Designing a minibinder against the repressor Rex

An asparagine in a loop stands out at this site on Rex, offering hydrogen bonds beside a stretch of aliphatic and aromatic side chains. The target is the redox-sensing transcriptional repressor Rex from Thermoanaerobacter sp., and the binder is a three-helix protein of 64 residues. All structures and binding effects described here are computed predictions, not experimental measurements.

Target sequence: MSKKTIVSMAVIRRLPRYHRYLEELLKNDVKRISSRELSEKMGVTASQIRQDLNNFGGFGQQGYGYNVEELYNNLTKILGLDKTYNTIIIGAGNLGQAIANYTSFEKSGFNLKGIFDINPRLFGLKIRDVEVMDIETVEDFIARNKIDIGILCIPKDNAQYTADRLVRAGIKAIWNFSPIDLKVPDDVILENVHLSDSLFTVSYRLNEEELFKKLKGETAKIDG

Starting binder: SSSSSDEEAIQRLAPKLAAVLAQSVLDGDNNEALISLAREIREFARERGGSEEEVRRIFDRAWQ

Computed backbone of the complex, before any changes:
């Protein structure tokens, strides 16, 4: 790890979007892409793309654009996707099961080693090839299996307490889907995912659709 | 309070909501699947008097 350039979270959050689009270009045998073409796809300026990539050593030549495969491979290394990570899921309810069944997750090098719940009715349930275990065993499991990432998919009331348990057991990162912003020590990586933001965006768009119908006086329906 | 048919519908819709939300976040996909599901959830609530509480119960069940 280079010791010291602080890269903003805005840059870091854009890198996976670049990587995903470059992967599609590779699948379609595209060899080169200009900063402008990438800019148009990503919704950011060509200058912003160059600035983002310059944080990591620059990859293109002015006027010539980017070699797609080279940039993709370099972003793979920058994102750490050339390595594997051991993960666990806490919460085997609807959300935890949905995440555990996400196959692209394992294709990206995130190996699901265990799923944990407090509900004895779920113990022994297999989600794909992983059996749900009692949460009381999680600390020993983290230590013995060198778990890197804890994925929290539990109700908000228990989320902070459970996160504190994982941190004490030595977890290095928490990917939190529970509906609360967690507090963790500075040396623990935390990413809070706010699923409600997606739902509220959809709610706004449905309301906007109804408003536009009223404003336009439209009689032709979009649906019933 | 809640009828058995209401609970059955919630148990059907909550896993669909969890799957669609997870897919949207993990793939970075557009909102099309979310919009379709939101309409289904609103239809469920409208059939029961349009209660905002019914929508919240489905959302909360996604973590269970």
């Amino acid at each position: 790890m280079s010791k010291k350039t602080i890269v903003s979270m805005a840059v870091i959050r854009r890198l996976p979007r670049y990587h995903r689009y470059l992967e599609e270009l590779l699948k379609n045998d595209v060899k080169r892409i200009s900063s402008r073409e990438l800019s148009e796809k990503m919704g950011v300026t060509a200058s912003q793309i160059r600035q983002d990539l310059n944080n990591f050593g620059g990859f293109g030549q002015q006027g010539y654009g980017y070699n797609v495969e080279e940039l993709y491979n370099n972003l793979t290394k920058i994102l750490g996707l050339d390595k594997t990570y051991n993960t666990i899921i806490i919460g085997a309810g609807n959300l935890g099961q949905a995440i555990a069944n996400y196959t692209s997750f394992e294709k990206s090098g995130f190996n699901l080693k265990g799923i944990f719940d407090i509900n004895p009715r779920l113990f022994g349930l297999k989600i794909r090839d992983v059996e749900v275990m009692d949460i009381e065993t999680v600390e020993d499991f983290i230590a013995r299996n060198k778990i890197d990432i804890g994925i929290l998919c539990i109700p908000k009331d228990n989320a902070q307490y459970t996160a504190d348990r994982l941190v004490r057991a030595g977890i290095k990162a928490i990917w939190n889907f529970s509906p609360i912003d967690l507090k963790v020590p500075d040396d623990v990586i935390l990413e809070n995912v706010h699923l409600s933001d997606s739902l509220f965006t959809v709610s706004y768009r449905l309301n906007e659709e109804e408003l536009f119908k009223k404003l336009k006086g439209e009689t032709a329906k979009i649906d019933g | 309070s809640s009828s058995s048919s209401d609970e059955e519908a919630i148990q059907r819709l909550a896993p669909k909501l969890a799957a669609v939300l997870a897919q949207s976040v993990l793939d970075g996909d557009n909102n099309e699947a979310l919009i379709s599901l939101a309409r289904e959830i609103r239809e469920f609530a409208r059939e029961r008097g349009g209660s905002e509480e019914e929508v919240r119960r489905i959302f909360d069940r996604a973590w269970q």

At the start, the binder's first helix runs from target Asn94 to Tyr102, its second lies along target Val202 and Leu206, and its third sets Trp63 among target Leu95, Ile154 and Pro179. Each step makes one change to the reference, meaning the best design so far.

Is the P15A variant predicted to be better, worse or the same as the starting design for binding the target? Better. Pro15, in the binder's first helix, rests against target Asn94, whereas alanine only grazes it. However, binder Gln11 gains a hydrogen bond to Asn94, and binder Gln64 pairs with it backbone to backbone. Proline disrupts helical hydrogen bonding, so removing it may let the helix settle more favorably. P15A enters the reference.

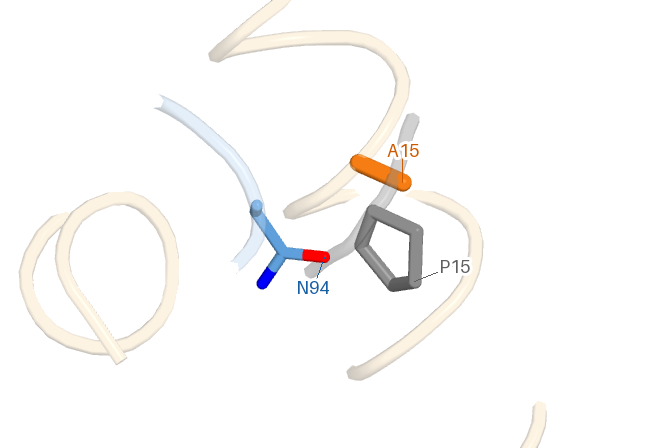
P15A beside target Asn94, with the old side chain in gray, the new one in orange and the target in blue. These views use one predicted model apiece and draw its polar contacts as dashes; the text goes by what most predictions agree on, which may be fewer bonds.

Is it true, as a colleague thinks, that L21V is predicted to bind more poorly than the reference? Yes, it is. Leu21 in the first helix touches target Ser198, and valine touches both Ser198 and Leu195. Elsewhere, binder Leu26 leaves target Phe105, and binder Gln64 loses its backbone bond to target Asn94. Valine is shorter and less suited to a helix, which may shift how the binder sits. Leu21 stays.

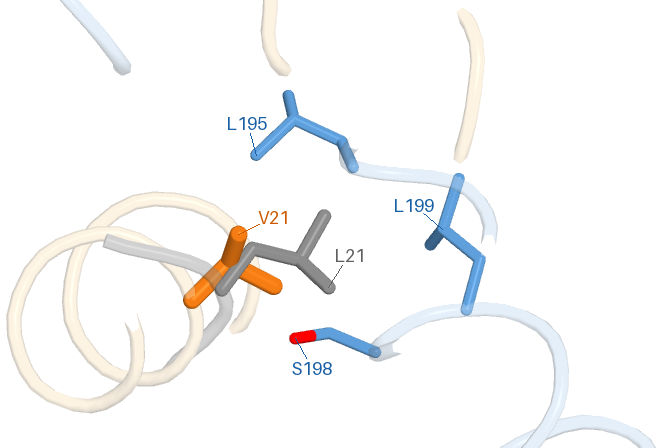
L21V with target Leu195, Ser198 and Leu199.

Is predicted binding diminished in the E43R variant? Yes, greatly. Glu43 in the second helix has no lasting contact with the target, and the arginine variant cannot be placed reliably, so contacts do not explain the loss. Reversing a charge near binder Arg39, Arg42 and Arg46 might crowd the helix with positive charge. Glu43 is kept.

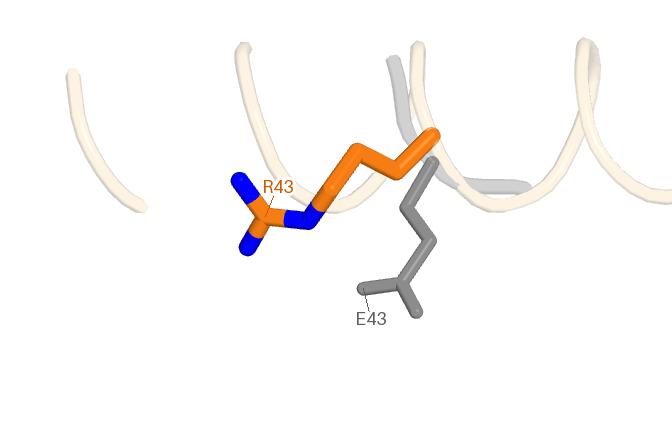
E43R, with the old binder overlaid on the new pose and no target residue near enough to draw.

Is W63I better, worse or the same as the reference in modelled binding? About the same. Trp63 in the third helix lies against target Leu95, Ile154, Pro179 and Leu195 and hydrogen bonds to the backbone of Phe177. Isoleucine retains only Leu95 and Pro179. New contacts elsewhere, including binder Phe59 against target Phe200, may compensate. The reference keeps tryptophan.

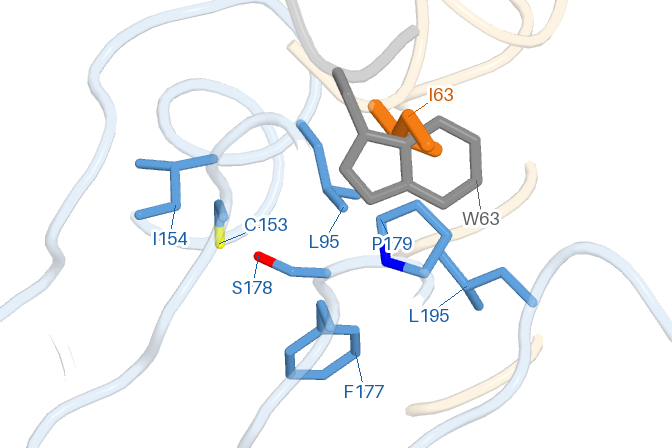
W63I among target Leu95, Ile154, Phe177, Pro179 and Leu195.

Is a colleague right to expect poorer binding from R42Y? No, predicted binding is comparable. Arg42 in the second helix forms a salt bridge with target Glu210, touches Glu209 and hydrogen bonds to the backbone of Leu206. Tyrosine instead leans on Leu206 and bonds to target Ser203. Binder Arg46 takes up a salt bridge with Glu210, perhaps covering the loss. Arg42 remains.

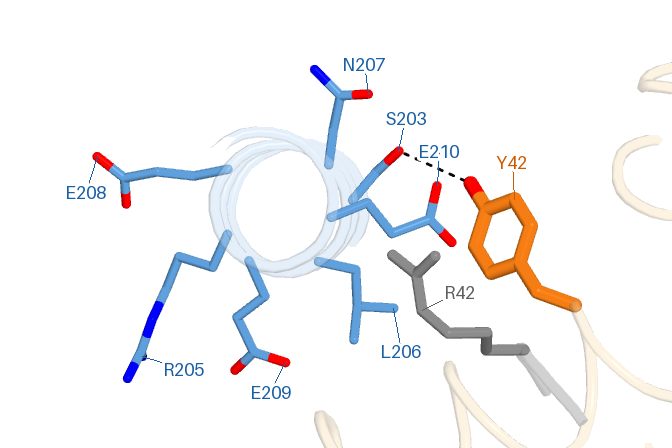
R42Y with target Ser203, Leu206, Glu209 and Glu210.

Is computed binding diminished by W63F? No, it is essentially undiminished. Like isoleucine, phenylalanine holds on to target Leu95 and Pro179 while giving up Ile154, Leu195 and the hydrogen bond to Phe177. Together the variants suggest that a sizeable hydrophobic side chain is enough here, even without tryptophan's ring NH. The change is not adopted.

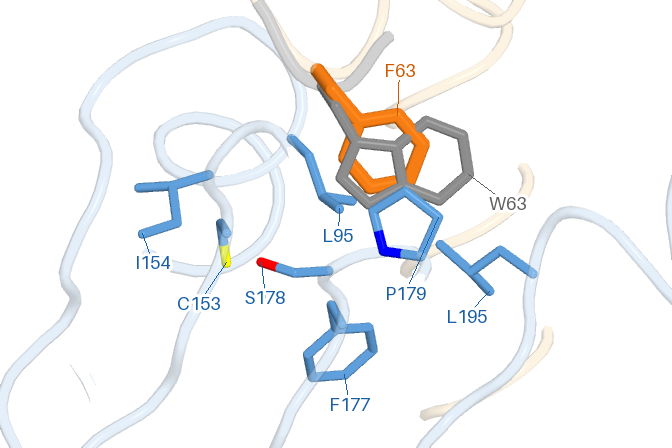
W63F among target Leu95, Ile154, Phe177, Pro179 and Leu195.

Does Q64S make predicted binding better, worse or the same? Much the same. The binder's last residue pairs its backbone with that of target Asn94. Serine preserves this pairing and adds further backbone hydrogen bonding to Asn94, so the glutamine side chain appears dispensable. With no clear gain, Gln64 stays.

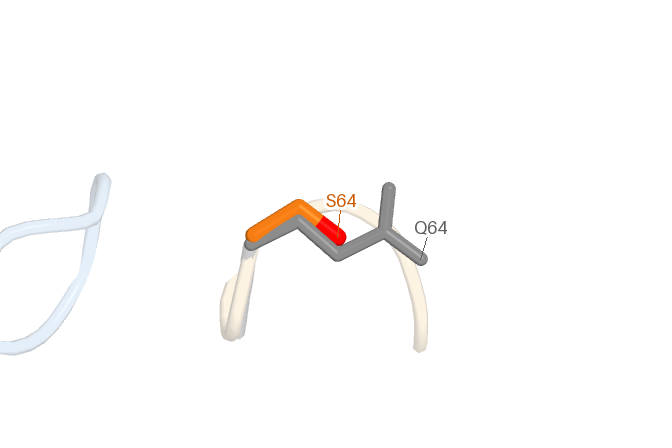
Q64S, with no target residue close enough to draw.

Is it true that L26F should bind more poorly than the reference? No, it is predicted to bind more strongly. Leu26 in the first helix meets target Tyr102, Phe105 and Trp175. Phenylalanine keeps these partners and also reaches Ile99, while binder Ala22 comes against target Ala98. A larger, flat ring probably fills this aromatic patch more fully. L26F is carried forward.

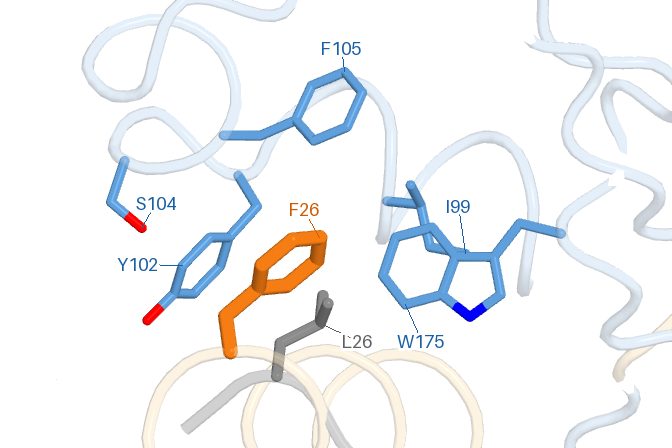
L26F with target Ile99, Tyr102, Phe105 and Trp175.

Is modelled binding diminished in the E52P variant? No, it is about level. Neither glutamate nor proline at this third-helix position makes a persistent target contact. Proline may be tolerated because it falls near the beginning of the helix, where its missing backbone NH matters less. The reference is unchanged.

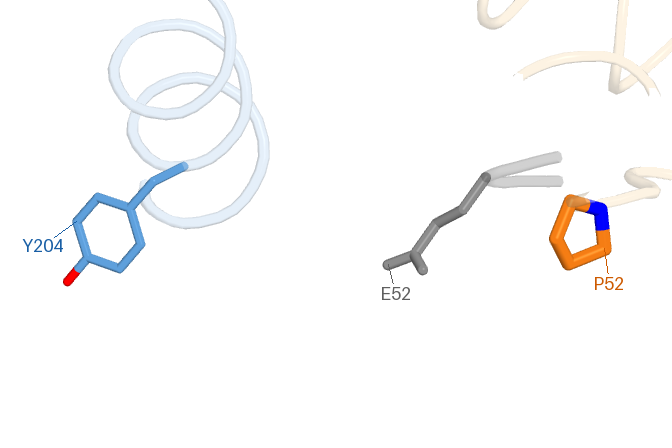
E52P with target Tyr204.

Is Q11H expected to bind better, worse or the same as the reference? Worse. Gln11 in the first helix hydrogen bonds to target Asn94, which histidine merely brushes. The flexible amide probably reaches a bonding geometry that the rigid ring cannot. New bonds elsewhere, such as binder Asn31 to target Arg205, do not rescue the variant, and Gln11 is retained.

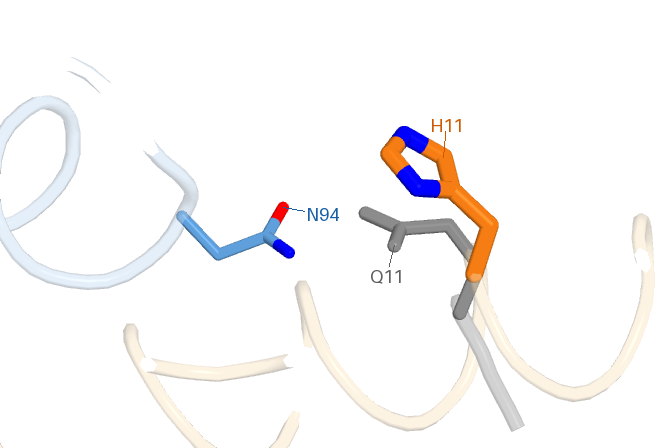
Q11H beside target Asn94.

A colleague suspects that A38V weakens binding; do the predictions agree? Yes, they do. Ala38 in the second helix sits against target Leu206, and valine adds Val202. Over on the first helix, however, binder Ala22 loses target Ala98, and binder Val25 trades target Trp175 and Phe177 for Val193. Extra bulk at this close approach may tilt the binder, so a local gain can have a distant cost. Ala38 stays.

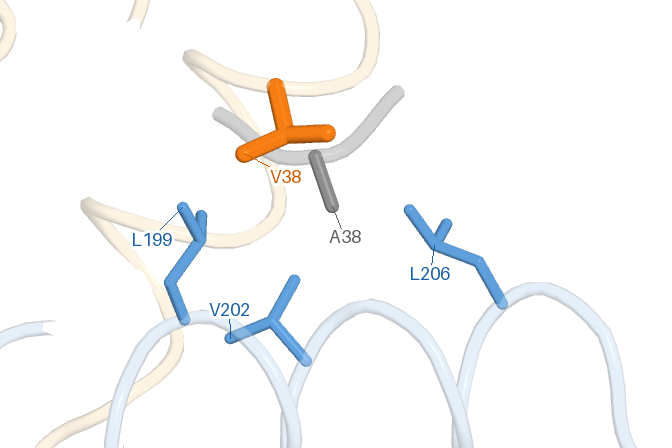
A38V with target Leu199, Val202 and Leu206.

Is predicted binding diminished by F26I? Yes, it is diminished. Isoleucine still meets target Tyr102 and Phe105 but no longer reaches Ile99 or Trp175. Both leucine and isoleucine fare worse than phenylalanine at this first-helix position, suggesting that size and ring shape matter beyond simple hydrophobicity. Phe26 is kept.

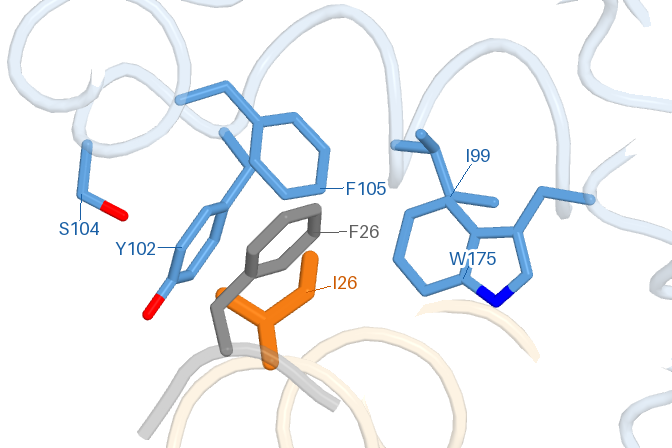
F26I with target Ile99, Tyr102, Phe105 and Trp175.

Is Q64N better, worse or the same for computed binding? Worse. The binder's terminal glutamine hydrogen bonds through its backbone to target Asn94, whereas asparagine only skims Gly93, Asn94 and Pro155. Binder Leu21 also parts from target Leu195, and binder Trp63 from target Ile154. The contacts do not establish which difference, if any, is responsible. Gln64 remains.

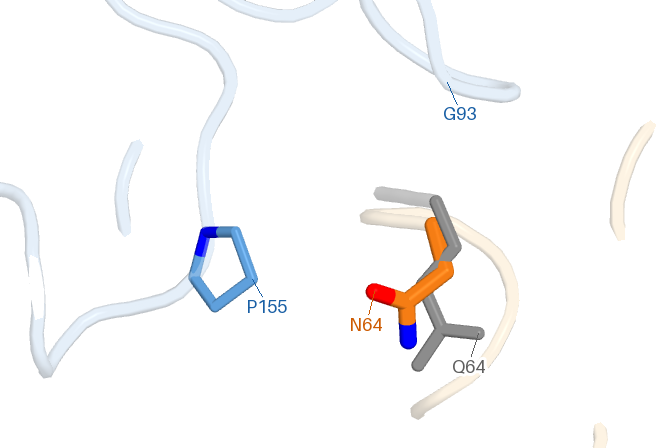
Q64N near target Gly93 and Pro155.

Is it true, as a colleague thinks, that R61Y binds more poorly in the model? Yes, your colleague is right. Both residues at this third-helix position make a backbone hydrogen bond to target Asn94, so the local contact offers no explanation. The cost may be indirect, since binder Gln11, Leu21 and Ala22 lose target Asn94, Leu195 and Ala98, respectively. Arg61 stays.

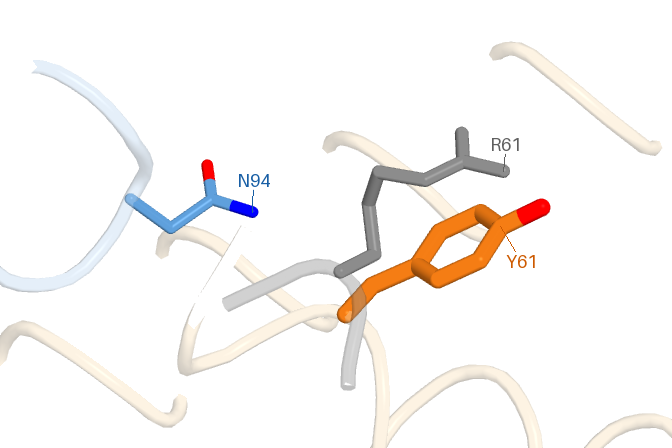
R61Y beside target Asn94.

Is expected binding diminished in the D27G variant? No, it holds about steady. Asp27 in the first helix hydrogen bonds to target Tyr102, while glycine makes only glancing contact with target Arg20. Binder Gln23 now bonds to Tyr102, which may make up for the missing side chain. The reference keeps Asp27.

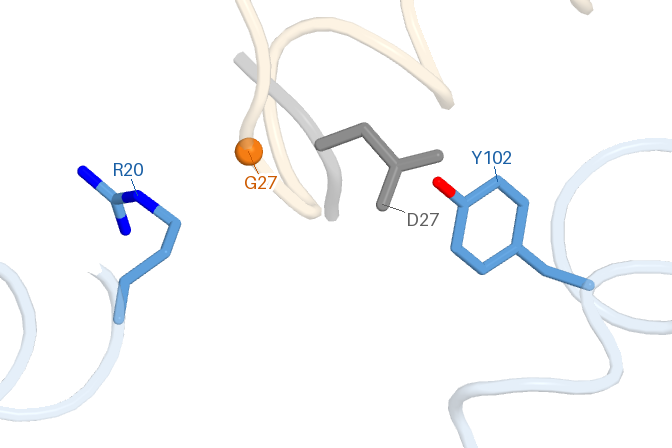
D27G with target Arg20 and Tyr102.

With Phe26 now in the binder, is Q64S predicted to be better, worse or the same? About the same again. This time serine loses the backbone bonds to target Asn94 and only lightly touches it and Gly93. Asparagine lost those bonds too and fared worse, so their loss alone is unlikely to explain that result. Gln64 is retained.

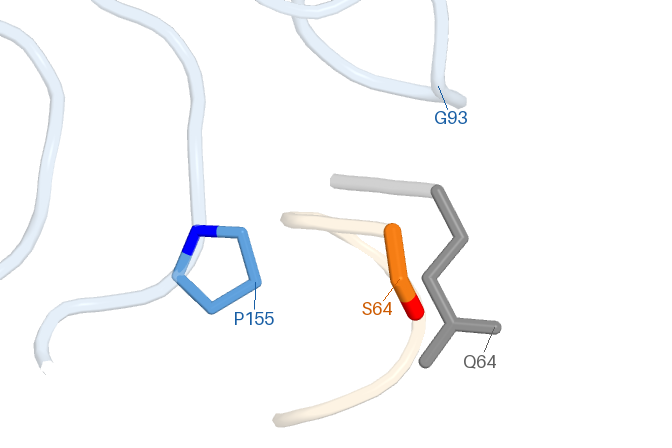
Q64S near target Gly93 and Pro155.

Would a colleague be right to expect poorer binding from A22V? No, predicted binding is slightly stronger. Ala22 in the first helix touches target Ala98, and valine extends to Ile99 and Tyr102 as well. Binder Phe26 gives up its own contact with Ile99, so the new packing partly replaces old packing, perhaps explaining why the gain is small. A22V joins the reference.

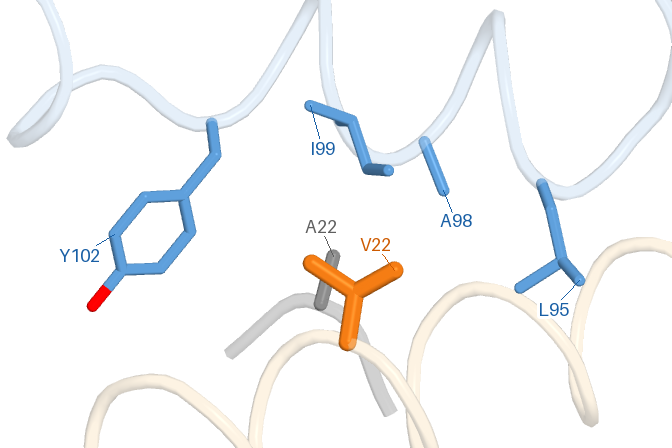
A22V with target Leu95, Ala98, Ile99 and Tyr102.

Is modelled binding diminished by A62L? No, it is enhanced. Ala62 in the third helix pairs its backbone with that of target Leu95. Leucine keeps this bond, adds a backbone bond to target Asn94 and lays its side chain against Leu95, while binder Trp63 gains target Pro155. The added nonpolar contact probably steadies the end of the helix against the target. A62L is carried forward.

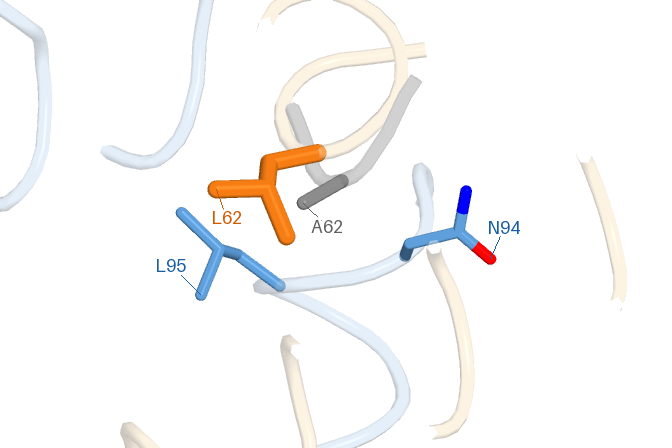
A62L with target Asn94 and Leu95.

The best design overall combines P15A, A22V, L26F and A62L. It is predicted to bind far better than the starting design, and its interface is modelled with confidence.

Final binder: SSSSSDEEAIQRLAAKLAAVLVQSVFDGDNNEALISLAREIREFARERGGSEEEVRRIFDRLWQ

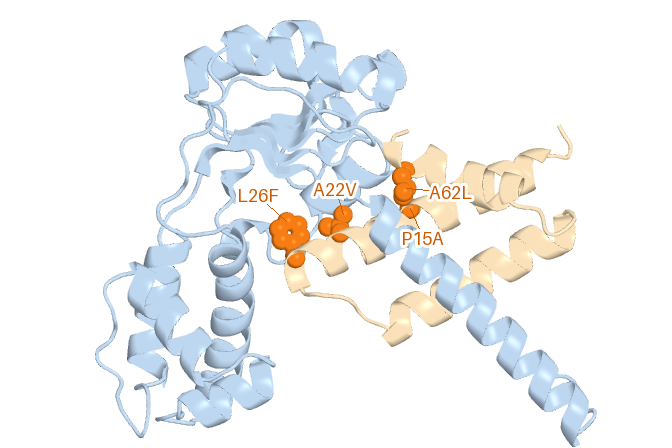
The whole final complex, with the target in pale blue, the binder in pale orange and the side chains that differ from the start as orange spheres.

The predictions favor a binder that fills the target's hydrophobic surface while keeping hydrogen bonds to Asn94. On the first helix, that means phenylalanine at 26 against target Tyr102 and Trp175, leucine at 21 near Leu195 and, by a slight margin, valine at 22 against Ala98 and Ile99. Around target Asn94 and Leu95, they favor binder glutamine at 11, alanine at 15, arginine at 61 and leucine at 62. Binder position 63 accepts tryptophan, phenylalanine or isoleucine. On the second helix, a small alanine at 38 suits target Leu206, and arginines face target Glu209 and Glu210, although tyrosine does comparably at 42.

In the binder, the predictions disfavor proline at 15, histidine at 11, tyrosine at 61, asparagine at 64 and, most strongly, arginine at 43. They also disfavor valine at 21 or 38 and isoleucine at 26, so a hydrophobic side chain appears to help only where its size and shape suit the surface it faces.